The target is the bacterial control protein C.SnaBI.

Target sequence: MNSLSTAIAQALVKYRHLSHLSQEELADAAGIHRTYVSQIERGLKMPTVAILFKISKALNIRASDLIGEIEGQYAELQD

Starting nanobody, numbered sequentially along its chain: EVQLVESGGGLVQPGGSLRLSCAASGFTFSNKFMYWVRQAPGKGLEWVATITNSGRLKYYVDSVKGRFTISRDNAKKSLYLQMNSLRAEDTAVYYCAREVIIPLGDDDHIIDFLYRGQGTLVTVSS

Here is the predicted structure of the unmutated complex.
Amino acid sequence: MNSLSTAIAQALVKYRHLSHLSQEELADAAGIHRTYVSQIERGLKMPTVAILFKISKALNIRASDLIGEIEGQYAELQD
Amino acid sequence: EVQLVESGGGLVQPGGSLRLSCAASGFTFSNKFMYWVRQAPGKGLEWVATITNSGRLKYYVDSVKGRFTISRDNAKKSLYLQMNSLRAEDTAVYYCAREVIIPLGDDDHIIDFLYRGQGTLVTVSS
Repeated sequence: MNSLSTAIAQALVKYRHLSHLSQEELADAAGIHRTYVSQIERGLKMPTVAILFKISKALNIRASDLIGEIEGQYAELQD
Repeated sequence: EVQLVESGGGLVQPGGSLRLSCAASGFTFSNKFMYWVRQAPGKGLEWVATITNSGRLKYYVDSVKGRFTISRDNAKKSLYLQMNSLRAEDTAVYYCAREVIIPLGDDDHIIDFLYRGQGTLVTVSS
């Protein structure tokens, strides 16, 4: 697990909780498998940009919102 | 060290307004989602509102929608809660908070509010 995969995981957990979605509900809305959502949130998988767009749409946020949170988390972990 | 200092509480009549402020230090404020939570006498903590790191997205518990507005000023490292149309049930100690994500085994997480200030008391009473 590396700093970027951790930053992605933390950002996804925060936005999913804001949206009041379970991992299964997010997966269904994004058109991806529930296990993949779980693996991303545990820092075991790094999604592609295409997957981040699907996730952002499912969360009803801009992809830039999600990426901006990832960037902020990543910067903090590097320091 | 993370420090959050709330202010602006007081005694107000039903239908009145108050604006709460929170001064933050000891972390990169602009990188964090910020929260208002409250604790009514003899009750547990209740989440009230969330604002994203940029301030673009704001979320509220249903009981305060349309009456409360969360905002932030990243340059001043400050968080605000504008409370309008106050009701007796809004009486509580209000806390400014930053989340902590706690893993629950392999599959899920909880969000906890371990980083919060001393609180500011809001009393809504006629």

Every structure and outcome here comes from computation, not from an assay.

## Trial 1

How does R56→D, in the binder's CDR2, affect recognition of the target?

Predicted recognition suffers, so the starting design remains the reference, the best design so far. Binder R56 forms a salt bridge with target D65 and rests against target R62 despite their shared charge. Aspartate would put an acid opposite D65, a plausible penalty, though the variant has no reliable pose to confirm it.

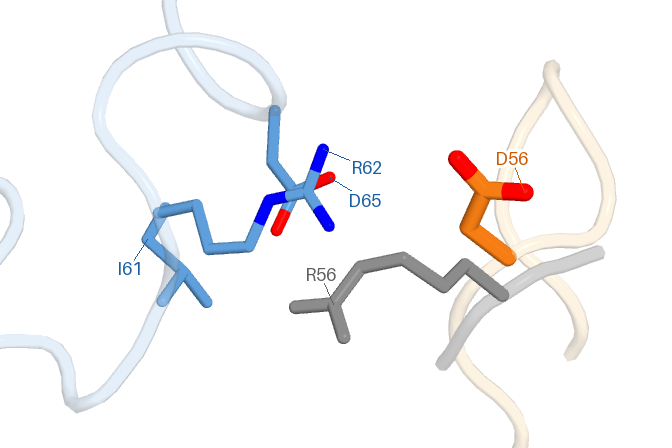
R56→D beside target I61, R62 and D65, with the old side chain gray, the new one orange and target residues blue. Each close-up shows one of several predicted models, with close polar atoms joined by dashes; the text goes by what most predictions agree on, which may be fewer bonds.

## Trial 2

H109→E, in CDR3: keep or toss?

Toss; predicted binding worsens. Binder H109 lies against target V13 and E41. With glutamate the binder cannot be placed confidently, but repulsion between the new acid and E41 is a reasonable inference.

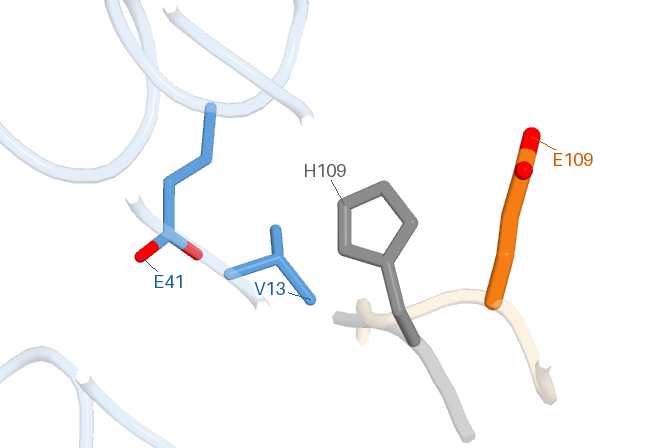
H109→E with target V13 and E41.

## Trial 3

Would R56→Y make a stronger or weaker binder?

Weaker, by prediction. Tyrosine offers bulk but cannot replace arginine's salt bridge to target D65, and its own contacts are uncertain. Since an acid and a neutral ring both lose ground here, the positive charge probably matters.

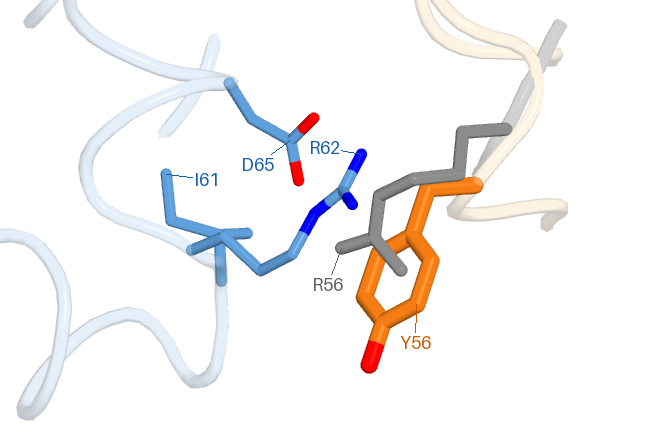
R56→Y with target I61, R62 and D65.

## Trial 4

Does N31→G, in CDR1, reduce affinity?

No, predicted affinity stays about the same, and the reference stands. Binder N31 sits against target G72, whereas glycine only grazes target E69, G72 and Q73. The asparagine side chain seems to contribute little.

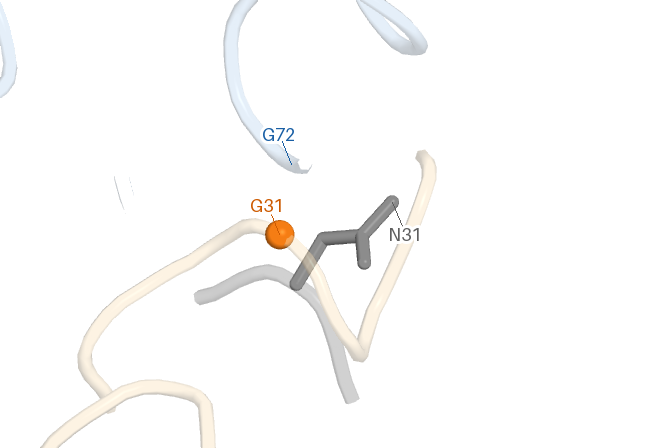
N31→G with target G72.

## Trial 5

Is F33→S, in CDR1, worth pursuing?

Not for binding, which is predicted to be about unchanged. The ring of binder F33 touches target K14, Y15, L18 and E69. Serine reaches only K14 but hydrogen-bonds to it.

Nearby, binder N53 moves its hydrogen bond from target E69 to the G68 backbone, binder L57 gains contact with target Y15, and binder K32 loses its salt bridge to target E76. The gains and losses may roughly cancel.

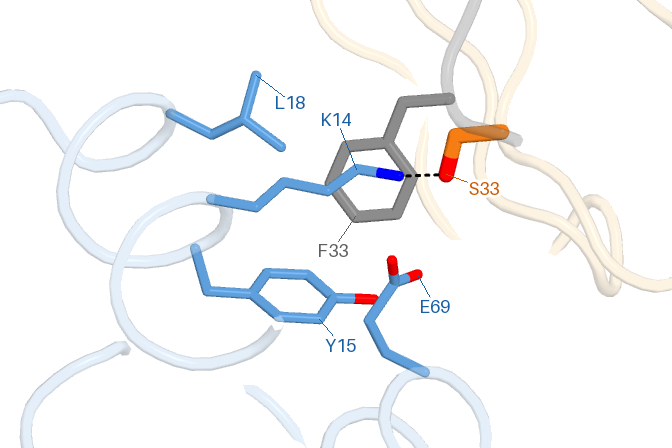
F33→S with target K14, Y15, L18 and E69.

## Trial 6

H109→S: good idea or bad idea for binding?

Neither, really; modelled binding holds steady. Serine keeps the contact with target V13 and gives up the one with target E41. The histidine ring therefore looks dispensable, which suggests that glutamate's trouble is its charge.

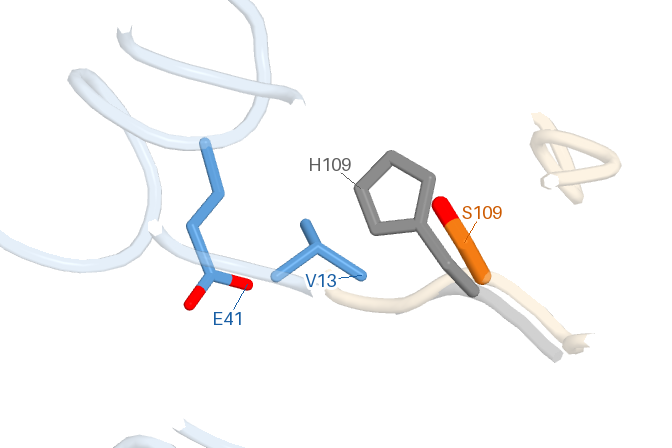
H109→S with target V13 and E41.

## Trial 7

What does D107→N, in CDR3, do to recognition?

Predicted recognition looks essentially the same, so the starting design is still the reference. Asparagine preserves the backbone hydrogen bond to target Q23 and adds a hydrogen bond to target S38. An extra polar contact need not pay, perhaps because both partners must give up bonds to water.

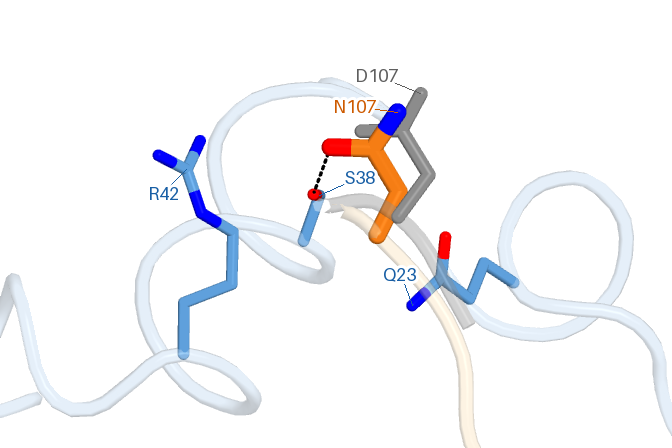
D107→N with target Q23, S38 and R42.

## Trial 8

F33→M: keep or toss?

Keep; predicted binding improves greatly, and this variant becomes the reference. Methionine touches the same target residues as phenylalanine: K14, Y15, L18 and E69. Binder K32 trades its salt bridge with target E76 for a hydrogen bond to target Q73, while coming close to the like-charged target K14. Binder N53 shifts from target E69 to the G68 backbone.

Serine produces that N53 shift too, so it is unlikely to explain the gain alone. A flexible, nonpolar chain may fit this helical surface better than a rigid ring while covering more than serine can.

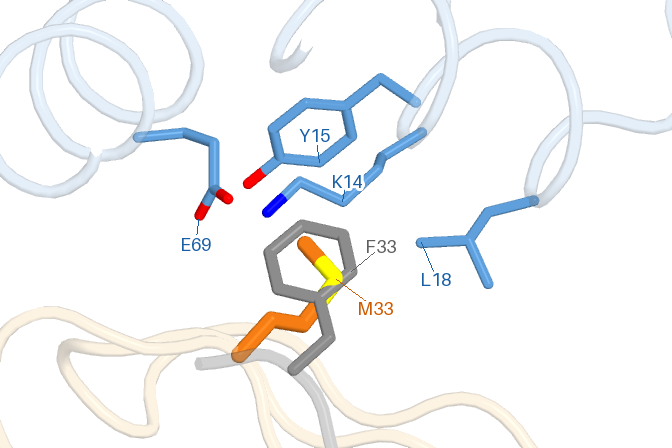
F33→M with target K14, Y15, L18 and E69.

## Trial 9

Would D108→Y, in CDR3, make a stronger or weaker binder?

Far weaker, by prediction. Binder D108 forms a salt bridge with target R16, whereas tyrosine finds no lasting partner. Among other changes, neighbouring binder D107 loses its backbone hydrogen bond to target Q23. The large neutral ring removes a charge pair and probably unsettles the loop as well.

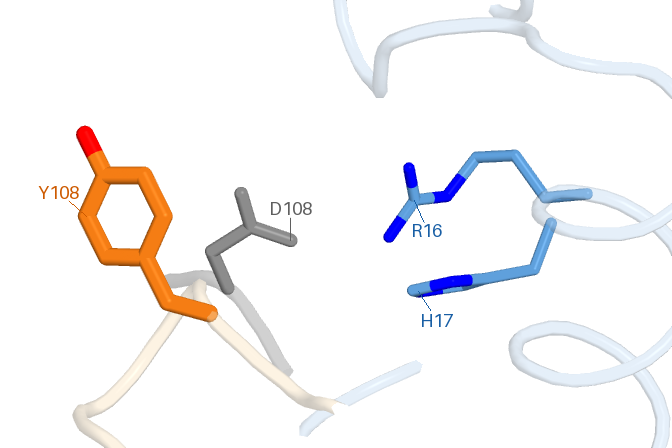
D108→Y with target R16 and H17.

## Trial 10

Does L57→F, in CDR2, reduce affinity?

Yes, predicted affinity falls sharply. In the reference, binder L57 nestles against target Y15, I61 and D65. Phenylalanine is also hydrophobic but may be too broad and stiff for that space. Without a dependable pose for the variant, crowding remains a guess.

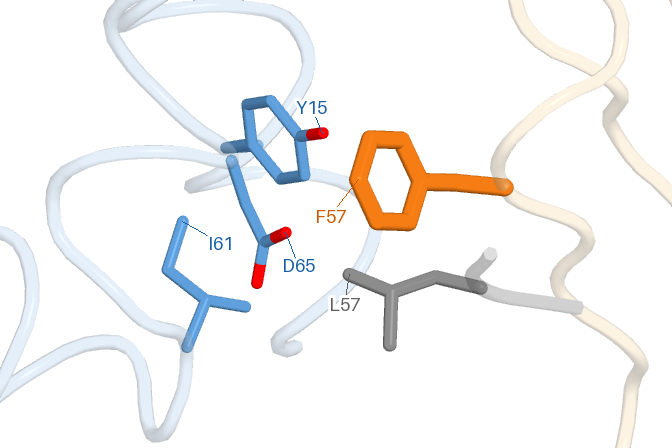
L57→F with target Y15, I61 and D65.

## Trial 11

Is D107→G worth pursuing?

Yes, it is predicted to bind better, and it joins M33 in the reference. Just before this swap, binder D107 has a backbone hydrogen bond to target Q23, a salt bridge to target R34 and a hydrogen bond to target S38. Glycine loses the salt bridge but bonds to both Q23 and S38 through its backbone. Its conformational freedom may let the loop settle in a way that neither aspartate nor asparagine readily allows.

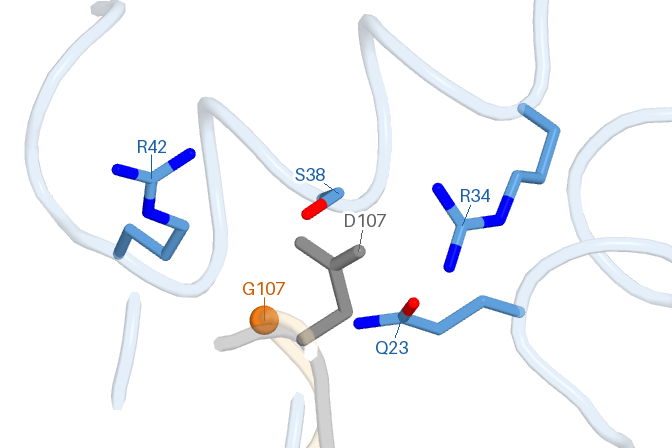
D107→G with target Q23, R34, S38 and R42.

## Trial 12

D108→N: good idea or bad idea for binding?

Bad idea; computed binding drops. Binder D108 pairs with target R16 and leans on target Q23, while asparagine only brushes them. The two side chains are nearly the same size, so this result, alongside tyrosine's, points to the charge. The salt bridge appears to outweigh any repulsion from nearby target E41.

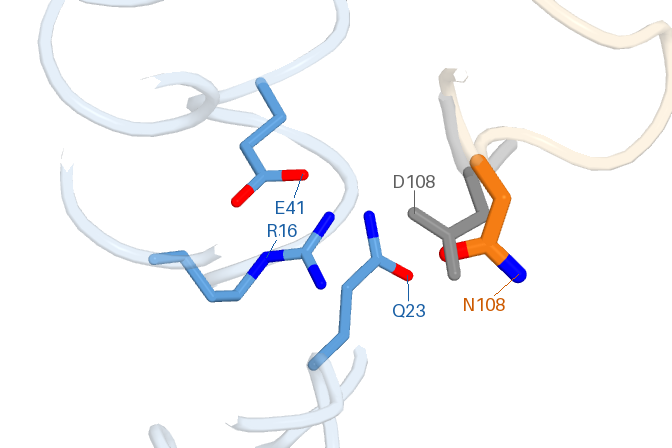
D108→N with target R16, Q23 and E41.

## Trial 13

With M33 and G107 now in the binder, how does H109→S affect recognition?

Predicted recognition is again much the same, and the reference retains histidine. Serine keeps the contact with target V13 and a backbone hydrogen bond to target H17. It loses both the packing against target E41 and a hydrogen bond to that residue's backbone, so those contacts apparently add little.

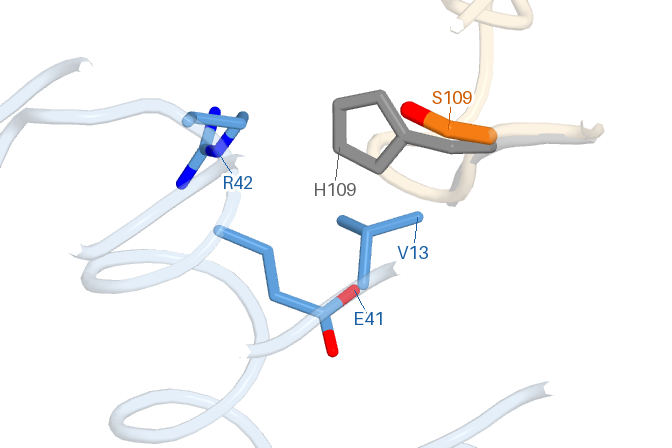
H109→S with target V13, E41 and R42.

## Trial 14

T52→N, in CDR2: keep or toss?

Keep; predicted binding improves, and N52 enters the reference. Binder T52 simply rests against target Y15, whereas asparagine hydrogen-bonds to it. The amide reaches farther than threonine's hydroxyl, which plausibly lets it use the polar side of the tyrosine's chemistry.

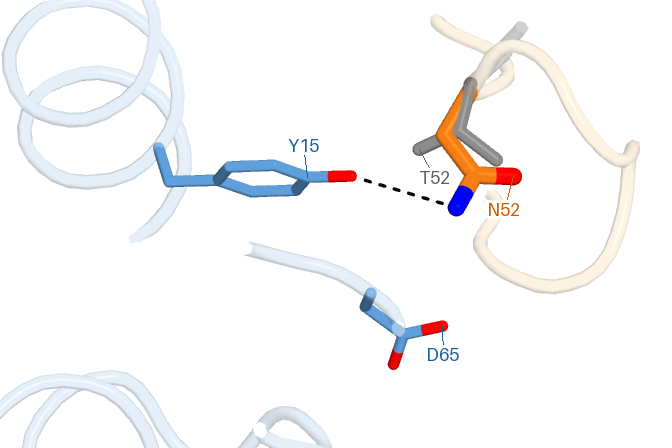
T52→N with target Y15 and D65.

## Trial 15

Would I101→V, in CDR3, make a stronger or weaker binder?

It is expected to be weaker. Binder I101 spans Q10, V13 and K14 along a target helix. Valine, one carbon smaller, still touches Q10 and V13 but no longer reaches K14. That lost packing is the likely cost.

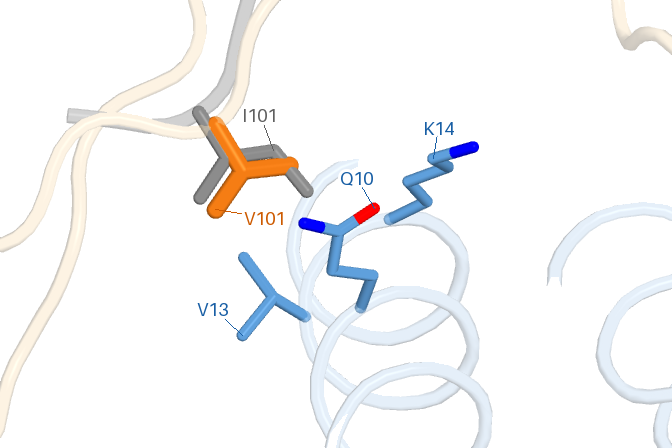
I101→V with target Q10, V13 and K14.

## Trial 16

Does R98→F, in CDR3, reduce affinity?

Yes, the predicted loss is large. In the reference, binder R98 forms a salt bridge with target E76, which an uncharged ring cannot reproduce. Losing this pair is a likely cause, although the variant's pose is too uncertain to exclude a wider disturbance.

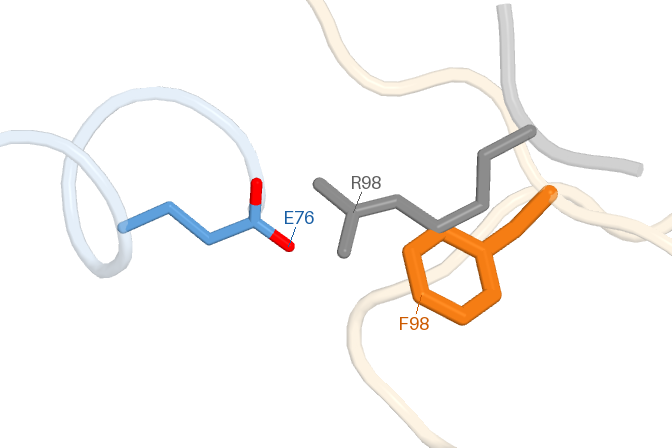
R98→F with target E76.

## What the predictions favor

The best design carries F33→M/T52→N/D107→G. It has a confidently modelled interface and is predicted to bind far better than the start.

Final sequence: EVQLVESGGGLVQPGGSLRLSCAASGFTFSNKMMYWVRQAPGKGLEWVATINNSGRLKYYVDSVKGRFTISRDNAKKSLYLQMNSLRAEDTAVYYCAREVIIPLGDGDHIIDFLYRGQGTLVTVSS

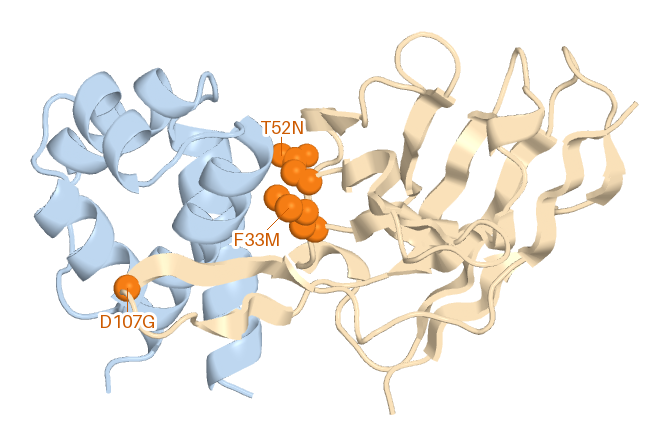
The whole final complex, with the target pale blue, the binder pale orange and the side chains that differ from the start as orange spheres.

The predictions favor a binder that keeps three charge pairs: its R56 with target D65, its R98 with target E76, and its D108 with target R16. They also favor nonpolar side chains of particular shapes: methionine at 33 against target K14, Y15, L18 and E69, leucine at 57 against target Y15, I61 and D65, and isoleucine at 101, long enough to reach target K14. Asparagine suits binder position 52, where it hydrogen-bonds to target Y15, and glycine suits 107, whose backbone meets target Q23.

Binder position 31 tolerates glycine, and 109 tolerates serine. The swaps predicted to hurt are those that neutralise or reverse the paired charges, put an acid at 109 beside target E41, enlarge 57 to phenylalanine or shorten 101 to valine.